# Reading a nanobody interface with a TIGR02453 family protein

The target is a TIGR02453 family protein from Arcobacteraceae, and the sequence here may be just one domain of it. The site is a largely helical surface bordered by loops, where hydrophobic side chains lie among several acidic ones and a lysine.

Target sequence: MTFNGFKKEAIEFLIDLEMNNTKVWFENNRHIWEENILKPNVAFVEEMGETLEMLVPMINAKPKVSGSLFKIYRDTRFSKDKTPMKDKIGIIFWQGGAHRMQSASYYIFYNIEQYYIATGIRTFKPPLLKAYRKYIQNKTNARNLHKILEDIKQKGYKLPDPKYKRLPQGFKEEDEYSYLSKYNAMFGFVTYDIDDVFFTEEIVDKTFKVYQDMDNLREWLYELTLTVED

Starting nanobody: EVQLVESGGGLVQPGGSLRLSCAASGFPFSLYIMGWFRQAPGQEREFVALIGRKPTNTDYEDSAKGRFTISRDNAKNTVYLQMNSLKPEDTGVYFCAAGILLSRKPEDFDYWGQGTQVTVSS

Every structure and binding effect described here is a computational prediction rather than a measurement. Each mutant is made from the best design so far, called the template, and compared with it.

## CDR1 and CDR3 along the target helix

The first mutant, Leu31→Lys/Ile100→Val, is predicted to weaken binding. In the template, Leu31 of CDR1 rests against target Ile15, Glu18 and Met19, while Ile100 of CDR3 meets target Lys8, Ile11 and Ile15. The mutant cannot be placed reliably on the target. A charged lysine may suit this hydrophobic patch poorly, though neither edit is tested alone.

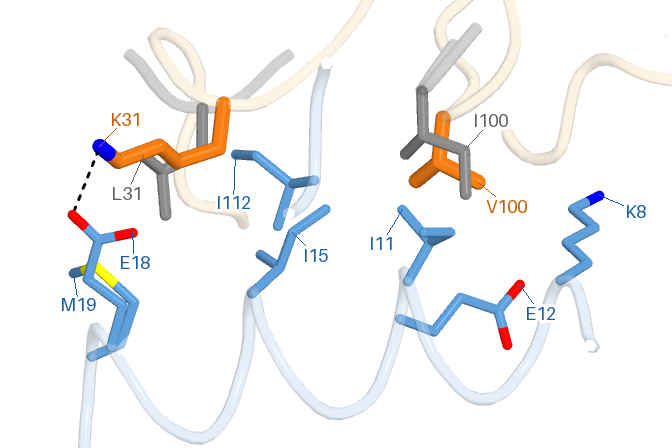
Leu31→Lys/Ile100→Val near target Ile11, Ile15 and Met19, with old side chains in gray, new ones in orange and target residues in blue. Dashes in these pictures mark polar contacts in a single prediction; the text counts only contacts that most of the models share.

With Asp108→Ala/Asp110→Ser, both in CDR3, predicted affinity is lower. The binder's Asp108 sits near the like charge of target Asp196, whereas its Asp110 forms a salt bridge with target Lys8. Losing that bridge may outweigh any relief from repulsion in this template, but the mutant's position is too uncertain to tell.

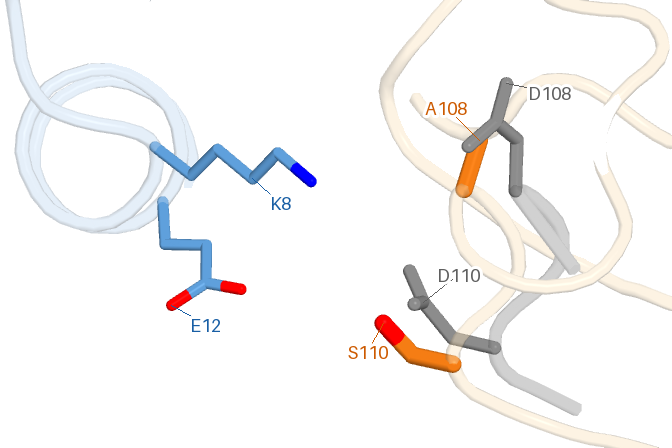
Asp108→Ala/Asp110→Ser, shown with target Lys8 and Glu12.

Ile100→Val/Asp108→Ala leaves predicted affinity about the same. Valine, one carbon smaller than isoleucine, still reaches target Lys8, Ile11 and Ile15. Alanine removes the charge near target Asp196 and only grazes target Lys8. The starting nanobody remains the template.

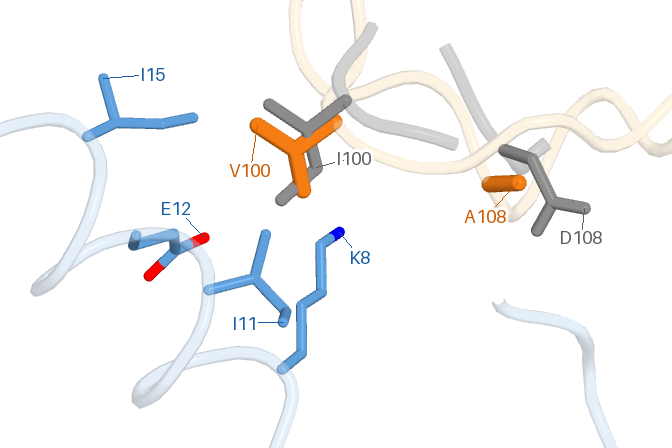
Ile100→Val/Asp108→Ala beside target Lys8, Ile11, Glu12 and Ile15.

## CDR3 and the surface around target Asp196

Ile100→Val/Leu101→Tyr is predicted to strengthen binding. Where the binder's Leu101 meets only target Phe199, tyrosine spreads across target Lys8, Ile194, Asp195, Asp196 and Phe199 and hydrogen-bonds to Asp196. A ring tipped with a hydroxyl seems well matched to this partly oily, partly acidic surface, making tyrosine the likelier contributor, although it is not tested alone. The binder also gains a contact from Val100 to target Glu12 and a backbone hydrogen bond between Asp108 and target Lys8. Both edits enter the template.

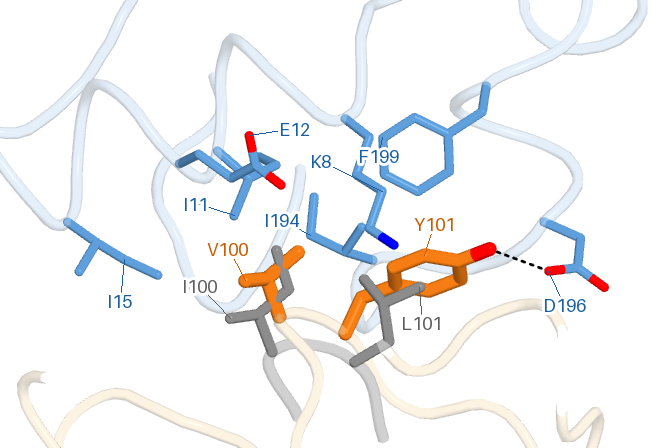
Ile100→Val/Leu101→Tyr among target Lys8, Ile15, Ile194, Asp196 and Phe199.

Phe109→Tyr makes no appreciable difference to predicted binding and is not kept. Neither ring at this CDR3 position holds a lasting contact with the target, so the added hydroxyl apparently has no partner there.

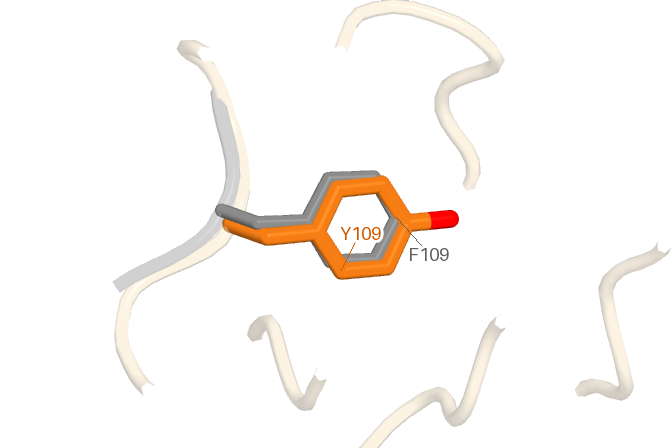
Phe109→Tyr, with no target residue near enough to draw.

For Leu31→Ala/Lys105→Asn, predicted affinity is much lower. Alanine keeps the contact with target Ile15 but falls short of Glu18 and Met19. In CDR3, neutral asparagine gives up the salt bridge from Lys105 to target Asp196. The binder's Pro28 gains a contact with target Ile15, while its Arg53 loses a salt bridge to target Glu113. Reduced packing and lost charge pairing could both contribute.

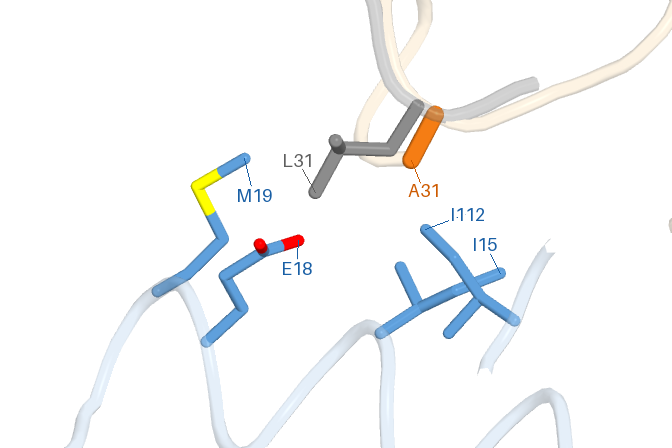
Leu31→Ala facing target Ile15, Glu18 and Met19.

Tyr101→Phe/Ser103→Asp is predicted to weaken binding sharply. No dependable model of the complex emerges, but the template suggests two causes, both involving target Asp196. Phenylalanine lacks the hydroxyl that can hydrogen-bond to it, and replacing Ser103, which lightly brushes it, brings another negative charge close by.

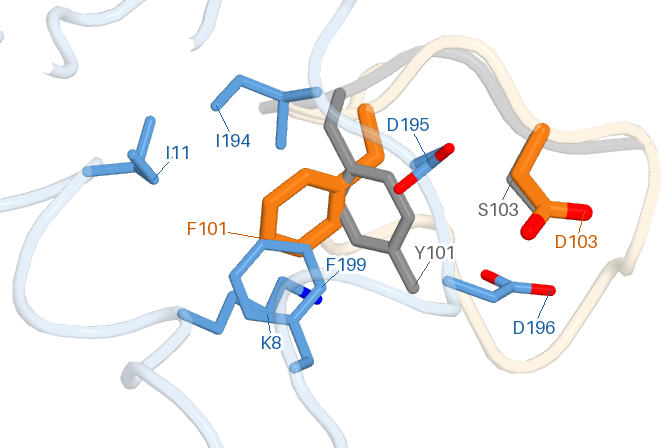
Tyr101→Phe/Ser103→Asp overlaid on the template's pose, with target Lys8, Asp196 and Phe199.

## The hydrophobic contacts and their neighbors

Predicted affinity is far lower with Val100→Lys/Leu102→Gln. In the template, Val100 nestles against target Lys8, Ile11, Glu12 and Ile15, and Leu102 leans on target Asp193. Both edits put polar groups in place of hydrocarbon, and the lysine might be partly buried near target Lys8. This remains an inference, since the mutant has no trustworthy bound arrangement.

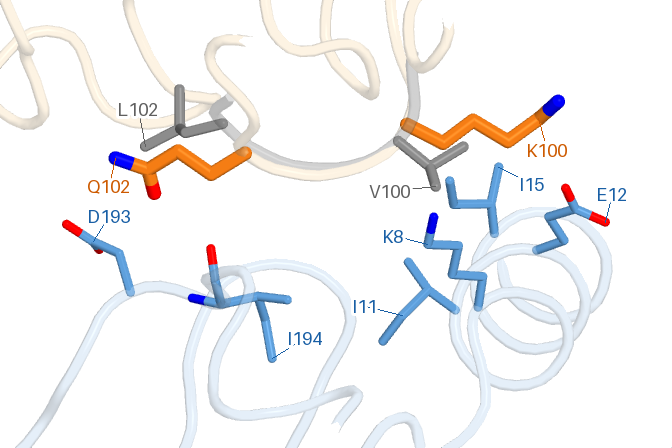
Val100→Lys/Leu102→Gln with target Lys8, Ile11, Ile15 and Asp193.

Tyr32→Ser/Val100→Leu is also predicted to weaken binding greatly. Serine removes the CDR1 ring that lies against target Ile15. Leucine keeps position 100 hydrophobic but branches farther from the backbone than valine or isoleucine, so it may fit the helix less well. The mutant's placement is unresolved, and either edit could be responsible.

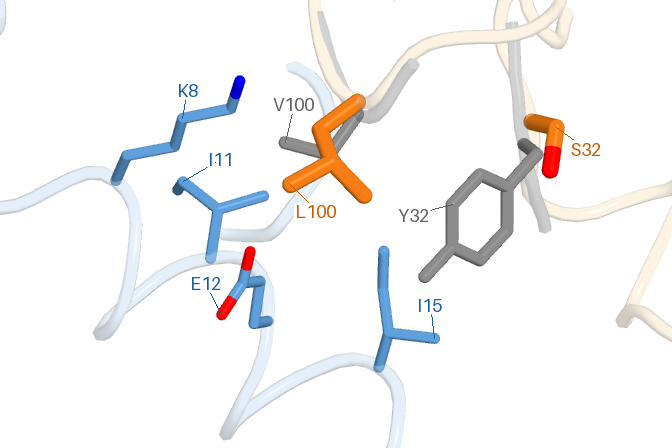
Tyr32→Ser/Val100→Leu next to target Lys8, Ile11, Glu12 and Ile15.

Leu31→Met/Asp110→Tyr has little net effect on predicted affinity. Methionine retains target Ile15 and Glu18 but loses Met19. Tyrosine lies against target Glu12, removing a like-charge pairing there along with the salt bridge to target Lys8. The binder's Asp108 takes over that bridge, while its Val100 loses contact with target Lys8, Glu12 and Ile15. Gains and losses plausibly cancel, and the template is unchanged.

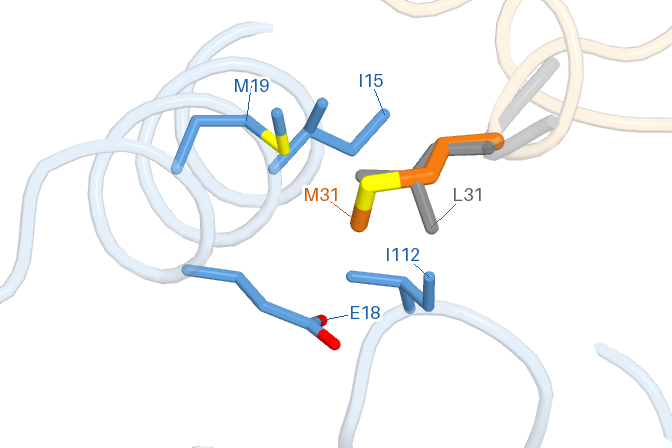
Leu31→Met alongside target Ile15, Glu18 and Met19.

## The charged rim

Asp108→Ala on its own is predicted to strengthen binding, and it joins the template. The aspartate has a backbone hydrogen bond with target Lys8 but sits close to target Asp196. Alanine only skims Lys8, and the binder's Lys105 now settles against target Asp196. Relief of repulsion is a reasonable explanation. The earlier mutants containing this edit show no predicted gain, so its value may depend on the accompanying residues.

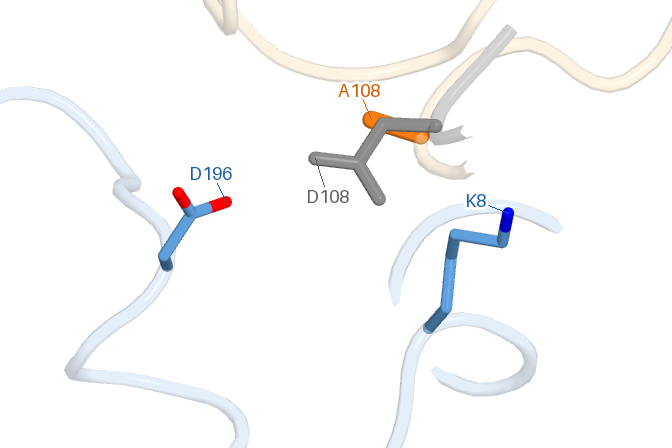
Asp108→Ala with target Lys8 and Asp196.

With Tyr32→Trp/Asp110→Ser, predicted affinity is higher, and both edits are carried forward. The larger tryptophan ring covers target Glu12 as well as Ile15. Serine gives up the salt bridge to target Lys8 but replaces a like-charge pairing with a hydrogen bond to target Glu12. Both edits thus engage that glutamate, and their contributions cannot be separated.

Elsewhere, the binder's Glu107 gains a backbone hydrogen bond with target Lys8. The predicted gain comes despite lost contacts from Leu31 to target Glu18 and from Val100 to target Lys8, and the loss of Arg53's salt bridge to target Glu113.

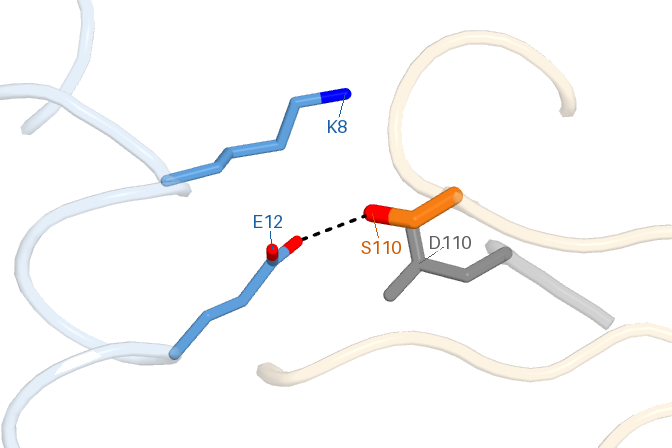
Asp110→Ser beside target Lys8 and Glu12.

## CDR2 and its companion loops

Arg53→Glu/Val100→Gln is predicted to weaken binding severely. Arg53 in CDR2 rests on target Ile112 and hydrogen-bonds to its backbone, and glutamate would reverse the charge near target Glu113. Glutamine would push a polar amide toward target Ile11 and Ile15, where valine sits. Either could be costly, but there is no reliable structure of this mutant's complex to distinguish them.

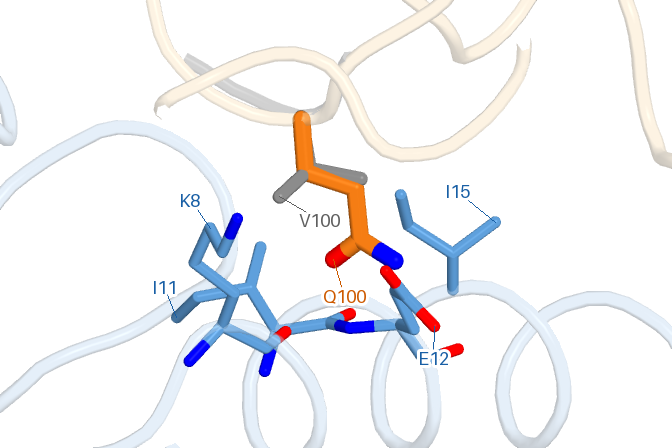
Val100→Gln overlaid on the template's pose, with target Lys8, Ile11, Glu12 and Ile15.

Predicted affinity holds about level with Leu31→Ser/Ser110→Arg, so neither edit is kept. Serine at position 31 still touches target Ile15 but loses Met19, while arginine trades the hydrogen bond to target Glu12 for packing and a salt bridge. The new charge pair may offset the smaller hydrophobic contact.

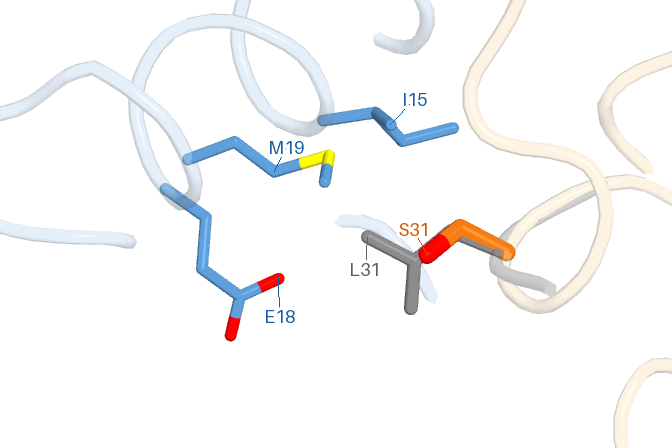
Leu31→Ser opposite target Ile15, Glu18 and Met19.

Thr56→Asp leaves predicted binding essentially unchanged and is not adopted. This CDR2 position has no persistent target contact with either side chain, which probably explains why the added charge matters so little.

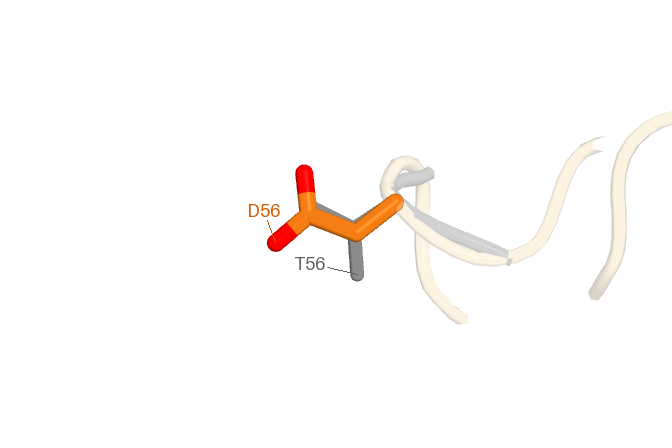
Thr56→Asp, with no target residue close enough to appear.

Phe109→Tyr, tried again on the current template, is once more predicted to leave binding about the same. Either ring makes only glancing contact with target Lys8, and phenylalanine stays.

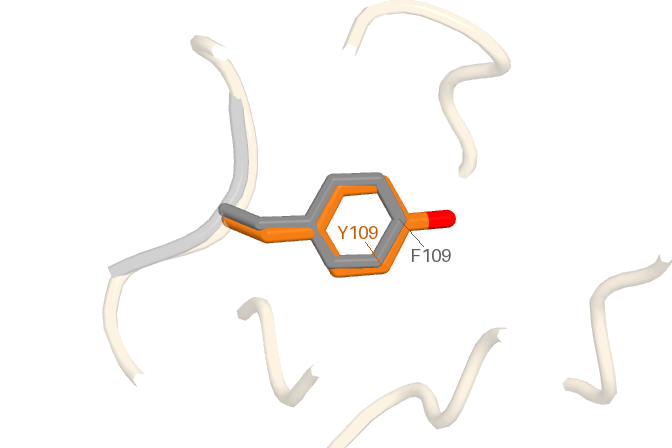
Phe109→Tyr, without any target residue in drawing range.

## The whole interface

The best design carries Tyr32→Trp/Ile100→Val/Leu101→Tyr/Asp108→Ala/Asp110→Ser. Its predicted affinity is much higher than the starting nanobody's, and its interface is modelled with confidence.

Final nanobody: EVQLVESGGGLVQPGGSLRLSCAASGFPFSLWIMGWFRQAPGQEREFVALIGRKPTNTDYEDSAKGRFTISRDNAKNTVYLQMNSLKPEDTGVYFCAAGVYLSRKPEAFSYWGQGTQVTVSS

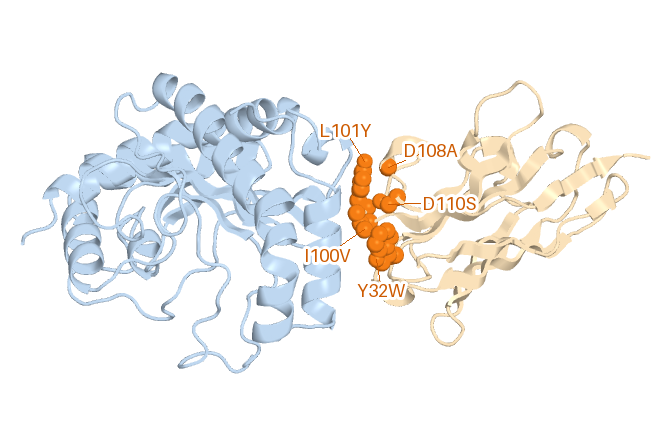
The final complex, with the target in pale blue, the binder in pale orange and side chains that differ from the start as orange spheres.

The predictions favor hydrophobic cover over target Ile11, Ile15 and Met19, supplied by the binder's Pro28, Leu31, a large aromatic at 32 and a compact, beta-branched residue at 100. Around target Asp196, they favor tyrosine at binder position 101, a hydrogen-bonding serine at 103, a positive lysine at 105 and a neutral alanine at 108. The binder's Arg53 holds the target loop at Ile112, Glu107 makes a backbone hydrogen bond with target Lys8, and position 110 can partner target Glu12 through serine or arginine. Binder positions 56 and 109 appear indifferent to the edits tried.

The predictions disfavor polar or charged side chains at binder position 100, acids near target Asp196 or Glu113, and loss of the ring at binder position 32 or the charge at 105. Most of these warnings come from paired edits, so they are firmer for the combinations than for any single residue.